# A nanobody against a Bradyrhizobium winged helix-turn-helix protein

The target is a winged helix-turn-helix domain-containing protein from Bradyrhizobium, possibly just one domain of it, and the binder is a nanobody (VHH). All structures and binding effects here are predicted by computation, and none is measured in a laboratory.

Target: MLRRPRLLAPSVLSLGNVELHLGSNEAVVADTKILLRRREALILGALLMRRDRVITRAALIEEIYGFDDEIESNTLEAQVSRLRKKLLELGGDVEIRSMRGIGYILRLAPPR

Starting design: QVQLQESGGGLVQAGGSLRLSCVASGRTSGIEYNVWFRQAPGKERKFVAAIFRSNTYYAESVKGRFTISRDNAKNTVHLQMNSLKPEDTAVYYCHSEDWETYKEYWGKGTQVTVSS

Numbering is sequential along each chain, with no antibody scheme applied. Swaps are always in the binder, and target residues are labelled as such.

The starting design covers a hydrophobic patch formed by target V54, M99, I102 and I105, using Y33 from CDR1, F52 and Y57 from CDR2, W99 from CDR3 and framework F47. Next to it, binder F37 and H95 lie against target R100, while CDR3 makes polar contacts with target E95, R97, R100 and R107. Each round modifies the current lead and is compared with it.

## CDR1 and CDR2 over the hydrophobic patch

Round 1 tries F52P+N55T. F52 rests on target V54, M99 and I105, while N55 only grazes target D52 and R53. The pair ranks far worse, and no reliable pose emerges. Proline removes a broad ring and constrains the backbone, making it the likelier cause, though the swaps are not separated.

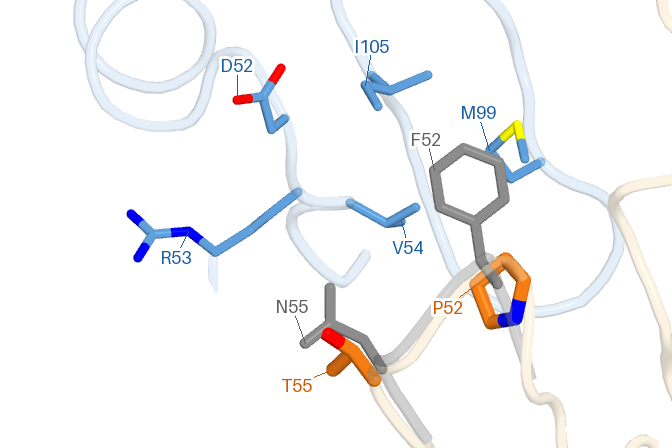
F52P+N55T laid onto the earlier pose near target V54, M99 and I105, with old side chains gray, new ones orange and target residues blue. Here and below, any dashes link polar atoms that lie close in one sampled model; the text counts only contacts that most of the models share.

Round 2 makes Y33R+F52Y. Besides F52's contacts, this involves those of Y33, which lies on target M99 and I102 and hydrogen-bonds to the backbone of target R100. The change is predicted to weaken binding sharply, leaving the pose uncertain. Arginine would bring charge to a greasy surface, and the added hydroxyl at 52 may lack room or a partner.

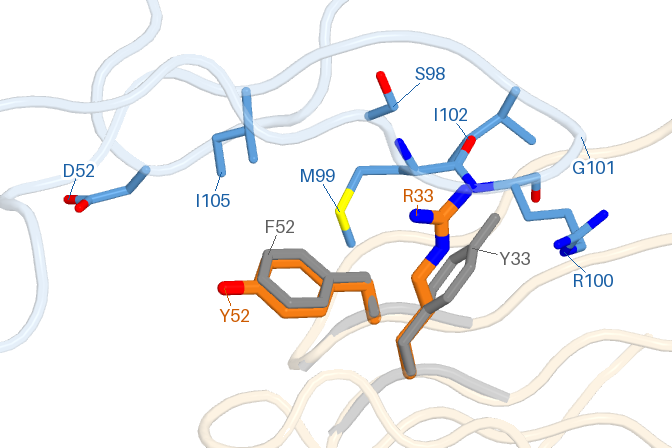
Y33R+F52Y laid onto the earlier pose near target M99, R100, I102 and I105.

## CDR3 and the flanks of the patch

Round 3 combines E97D+E100V+Y102K. Binder E97 forms salt bridges with target R97 and R100, and E100 skims target R97, R107 and P110. Y102 hydrogen-bonds to target E95 and leans on target R97. The trio is predicted to strengthen binding and becomes the current lead.

D97 keeps only the bridge to target R97, and V100 makes little contact. K102 still lies along target R97 and now forms a salt bridge with target E95, despite the like charge of target R107 nearby. That new pairing may help, but the credit belongs to the set.

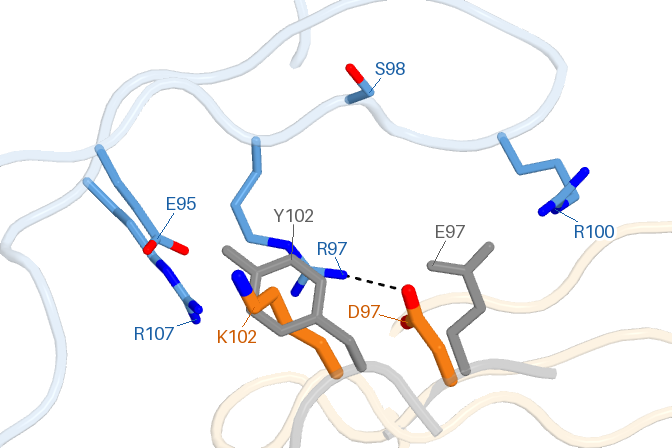
Y102K and E97D beside target E95, R97, R100 and R107.

Round 4 introduces Y33S+F52V, replacing the rings that cover target V54, M99, I102 and I105. The variant ranks far worse and has no dependable placement. These short side chains probably leave much of the patch uncovered.

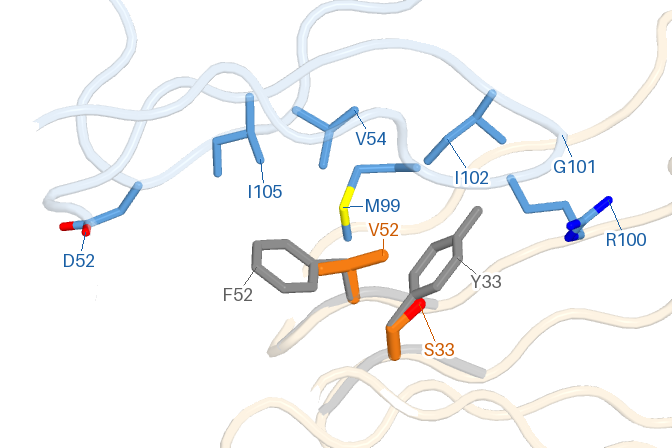
F52V+Y33S laid onto the earlier pose near target V54, M99, I102 and I105.

Round 5 tests Y57F+D98E. Y57 sits against target V54, T56 and I102, and D98 by now only brushes target R97. The pair is expected to enhance affinity, and both swaps carry forward.

F57 keeps the same neighbours, and E98 remains marginal. Elsewhere, V100 gains a backbone hydrogen bond to target R107, while A50 eases away from target I102. The hydroxyl at 57 seems dispensable on this mostly nonpolar surface, although the contacts do not clearly explain the gain.

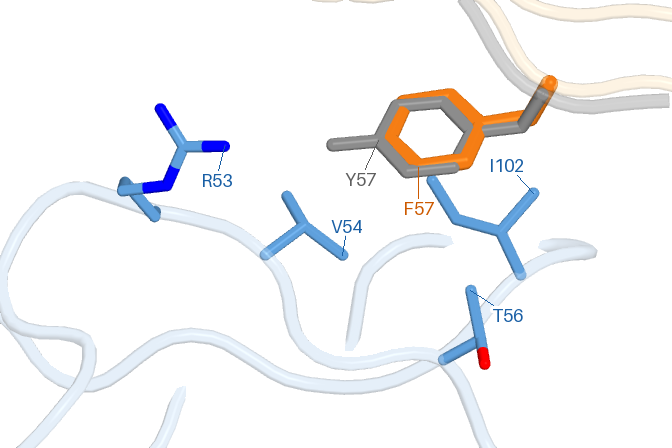
Y57F beside target V54, T56 and I102.

In round 6 the swaps are V100D+K102R. V100 has that backbone bond and rests on target P110, while K102 pairs with target E95 and lies along target R97. This is predicted to destabilize the complex, so the current lead stays.

D100 loses the backbone bond and scarcely reaches target R107 or P110. R102 retains the salt bridge but no longer presses on target R97. The lost close contacts may explain the result: matching charges is apparently not enough here.

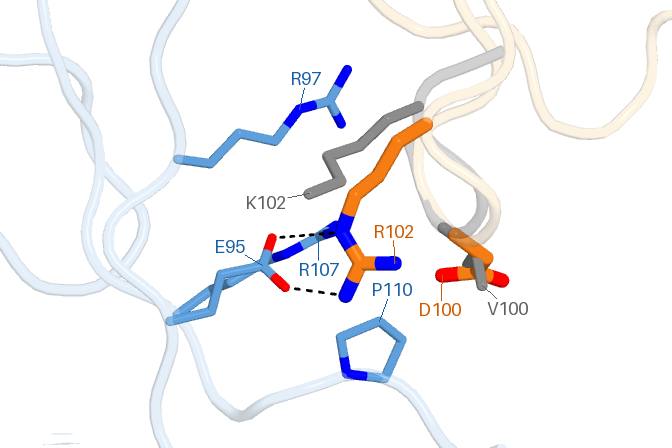
K102R+V100D near target E95, R97, R107 and P110.

## The aromatic cluster and its neighbours

Round 7 brings Y33Q+F52L+E104D. Y33 and F52 cover the patch around target M99, and E104 forms a salt bridge with target R100. The combination is expected to reduce affinity greatly, and the model cannot place it with confidence. Losing both rings and shortening the acid's reach could each contribute.

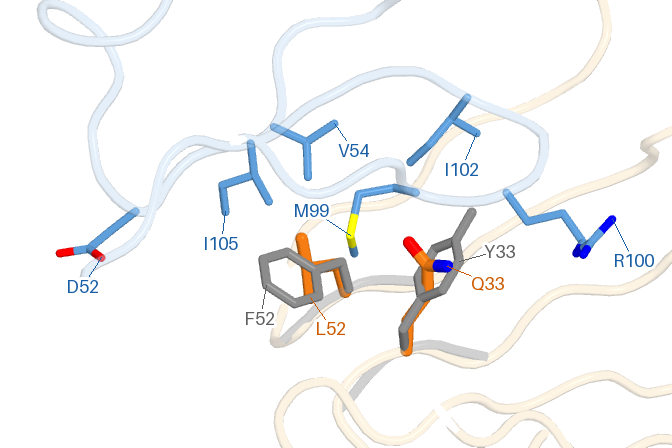
Y33Q and F52L laid onto the earlier pose near target V54, M99, I102 and I105.

Round 8 applies A50E+R53E+F57G. A50 has only slight contact with target I102, binder R53 grazes target D52, and F57 covers target V54, T56 and I102. The result ranks far worse.

The pose shifts. E50 meets target R100 and I102 and hydrogen-bonds to the backbone of target G101 and I102. E53 and E32 gain salt bridges with target R107, F47 reaches target R100, and N55 reaches target V54. However, G57 hardly touches the target, Y33 loses its backbone bond and its contact with target I102, and F37 leaves target R100. The new contacts seem a poor trade for the original aromatic fit.

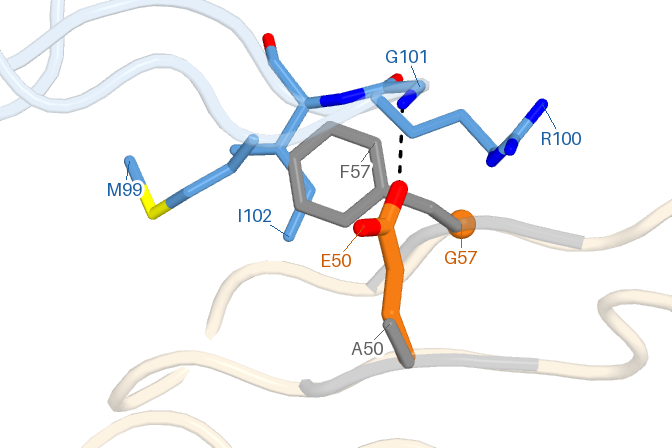
A50E and F57G near target M99, R100, G101 and I102, with the old binder laid onto the new pose.

Round 9 pairs Y33L+E104K. Both old residues engage target R100, Y33 at its backbone and E104 at its charged end. The swaps are predicted to diminish binding severely, with no settled pose. Leucine's side chain cannot make the hydrogen bond, and lysine would face a like charge.

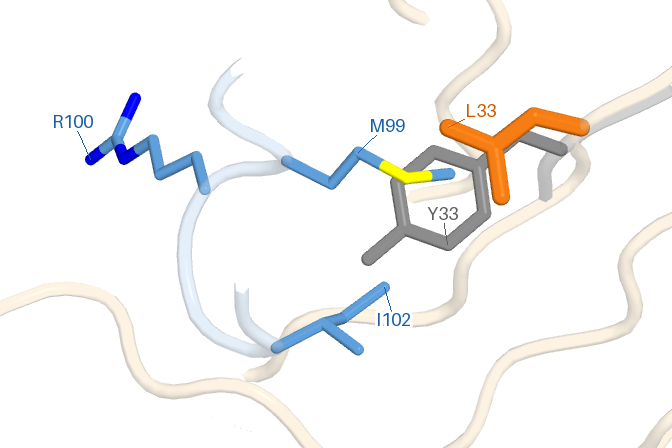
Y33L beside target M99, R100 and I102.

Round 10 uses Y33L+K102Y, altering the ring over target M99 and I102 and the lysine paired with target E95. It ranks far worse and yields no trustworthy arrangement. Because the starting design docks with Y102, suspicion falls mainly on Y33L, suggesting that hydrophobicity alone is insufficient at 33.

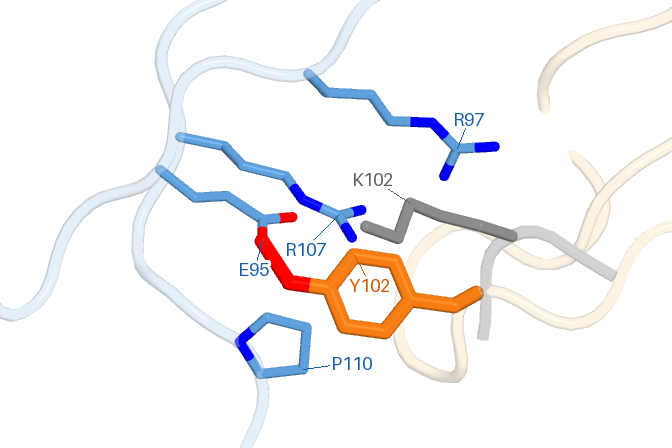
K102Y near target E95, R97, R107 and P110.

Round 11 tries F52L+K102H. F52 spans target V54, M99 and I105, and K102 contacts target E95 and R97. The pair is predicted to destabilize the complex markedly, and its placement is unresolved. Leucine offers less flat surface than phenylalanine, and a mostly neutral histidine is a poor salt-bridge partner. Either could matter.

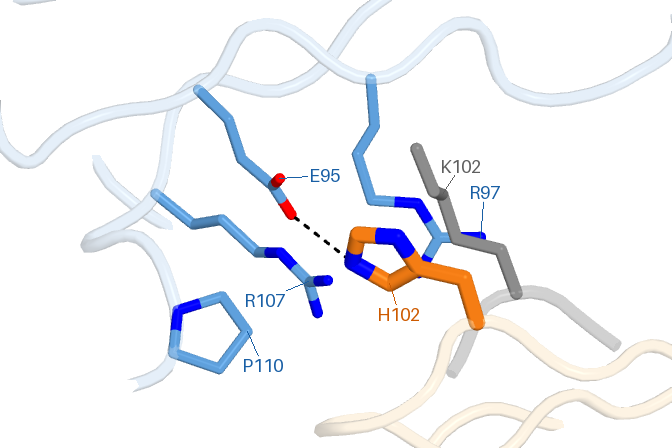
K102H near target E95, R97, R107 and P110.

Round 12 makes F52M+H95E, changing the same ring along with the histidine that lies against target R100. A large reduction in affinity is expected, and no convincing pose results. An acid near arginine looks attractive, but it may be costly to bury, and flexible methionine may not replace a rigid ring.

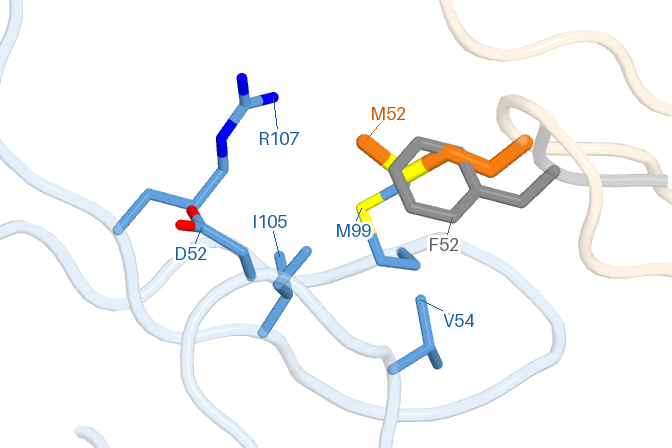
F52M beside target V54, M99 and I105.

## Around target R100 and along the rim

Round 13 tests N55D+H95Y. N55 has no consistent target contact, and H95 touches target R100. Together the swaps are predicted to boost binding, and this variant becomes the current lead.

D55 forms a salt bridge with target R53, Y95 lies against target R100, and F37 gains contact with target G101. The larger ring may support the arginine better while the acid adds a tie at the rim, but their shares are unknown.

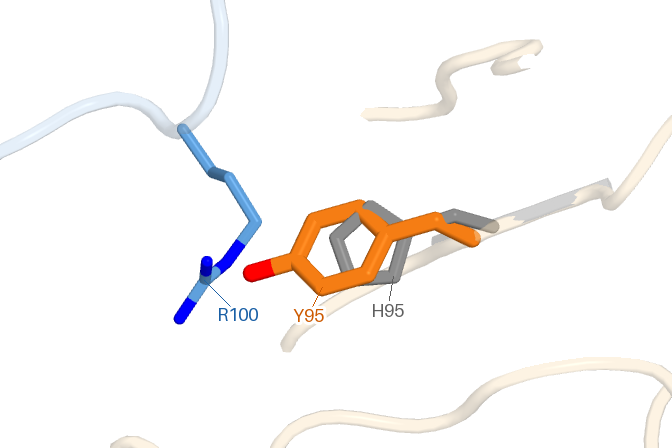
H95Y beside target R100.

Round 14 introduces F57N+W99A. F57 covers target V54, T56 and I102. W99 lies across target R97, I105 and R107, with a backbone hydrogen bond to target R97. The variant ranks far worse, without a credible pose. Stripping large rings from both flanks of the patch probably removes too much contact surface.

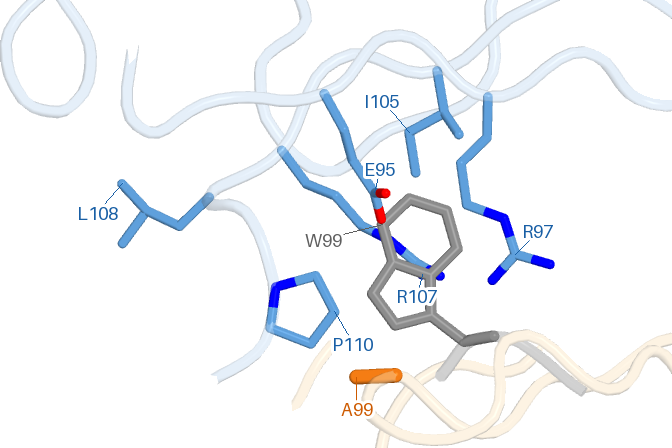
W99A near target R97, I105 and R107.

Round 15 applies D55N+K102Q to the residues that form salt bridges with target R53 and E95, respectively. It ranks about the same, and the current lead is kept.

N55 makes no lasting contact, and W99 loses its backbone bond. Q102, however, hydrogen-bonds to target E95 and R97 and still lies along the latter. Neither salt bridge appears essential, perhaps because glutamine's hydrogen bonds compensate. With D55 reverted at no net cost, Y95 looks the likelier source of round 13's gain, though Q102 could mask a loss.

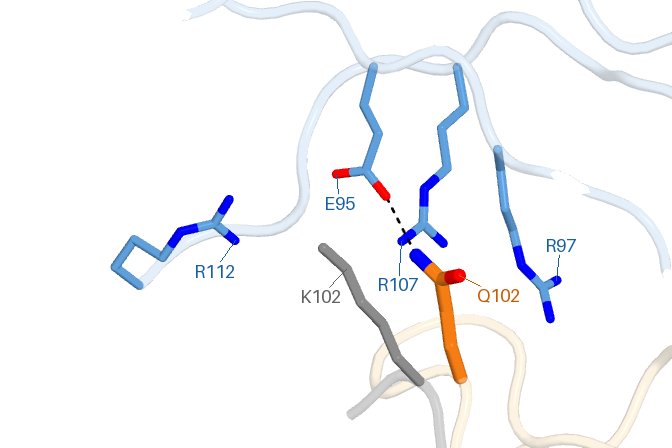
K102Q beside target E95, R97 and R107.

Round 16 combines R53Y+F57N. Binder R53 sits near the like charge of target R107, and F57 rests on target V54, T56 and I102. The pair is predicted to weaken binding greatly, and the docking is unreliable. Any relief of repulsion is apparently outweighed. F57N, shared with round 14, is the likelier culprit, since a small amide covers nonpolar surface poorly.

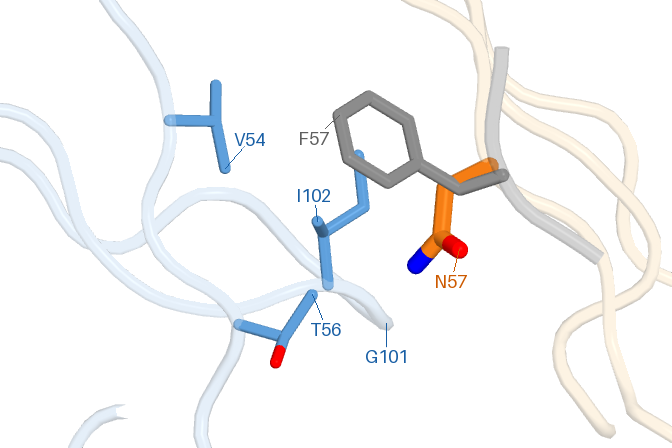
F57N near target V54, T56 and I102.

Round 17 makes Y33Q+E98Q+V100Q. Y33 contacts target M99, R100 and I102, E98 is only just in reach of target R97, and V100 rests on target P110. The set ranks far worse and finds no firm pose. Losing Y33 is the most plausible cause, as the other contacts are peripheral.

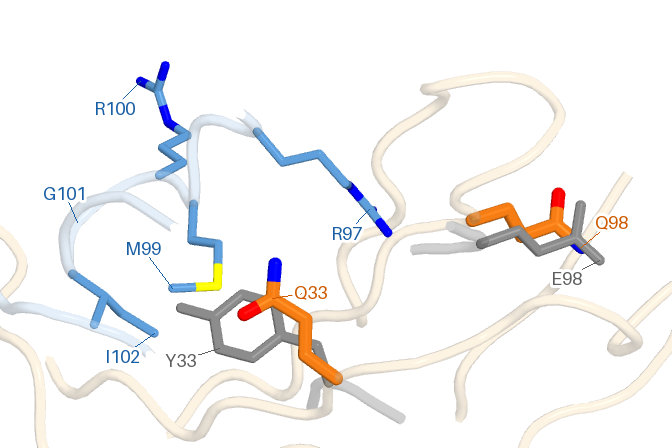
Y33Q and E98Q near target R97, M99, R100 and I102.

## The assembled interface

The best design is the one from round 13, carrying N55D+Y57F+H95Y+E97D+D98E+E100V+Y102K. It ranks far better than the start, and its interface is predicted with confidence. In that model, binder E32 also forms a salt bridge with target R107, and framework W106 lies against target R100.

Final design: QVQLQESGGGLVQAGGSLRLSCVASGRTSGIEYNVWFRQAPGKERKFVAAIFRSDTFYAESVKGRFTISRDNAKNTVHLQMNSLKPEDTAVYYCYSDEWVTKKEYWGKGTQVTVSS

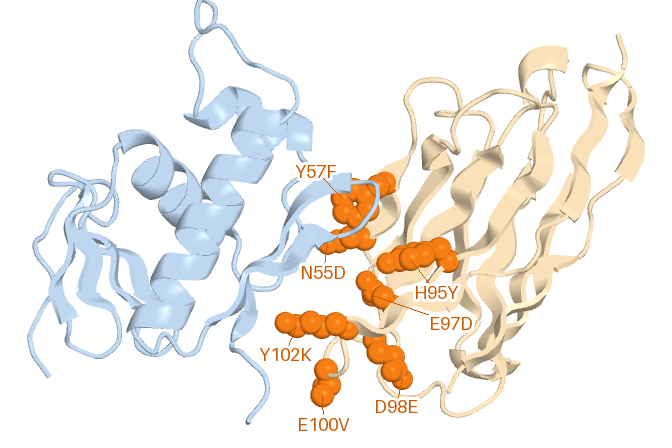
The final complex, with the target pale blue, the binder pale orange and side chains that differ from the start as orange spheres.

## What this target wants

The predictions favor aromatic cover over target V54, M99, I102 and I105. On the binder, that means Y33 with its hydrogen bond to the target backbone, F52, F57 and W99, supported by F47. Every variant that changes 33 or 52, or removes the ring at 57 or 99, ranks far worse. All contain other swaps, so the evidence is strongest for the repeatedly changed positions, and weakest for W99.

Around target R100, the predictions favor the rings of binder F37, Y95 and W106, with acidic E104 as the charge partner. The rim is more forgiving. Binder position 102 suits lysine or glutamine, which can reach target E95 while lying along target R97. Valine at binder 100 fits against target P110, and D55 supplies a useful-looking but apparently optional bridge to target R53.

The changes to avoid are small, charged or aliphatic replacements for the central rings, and new salt bridges bought at the expense of close packing.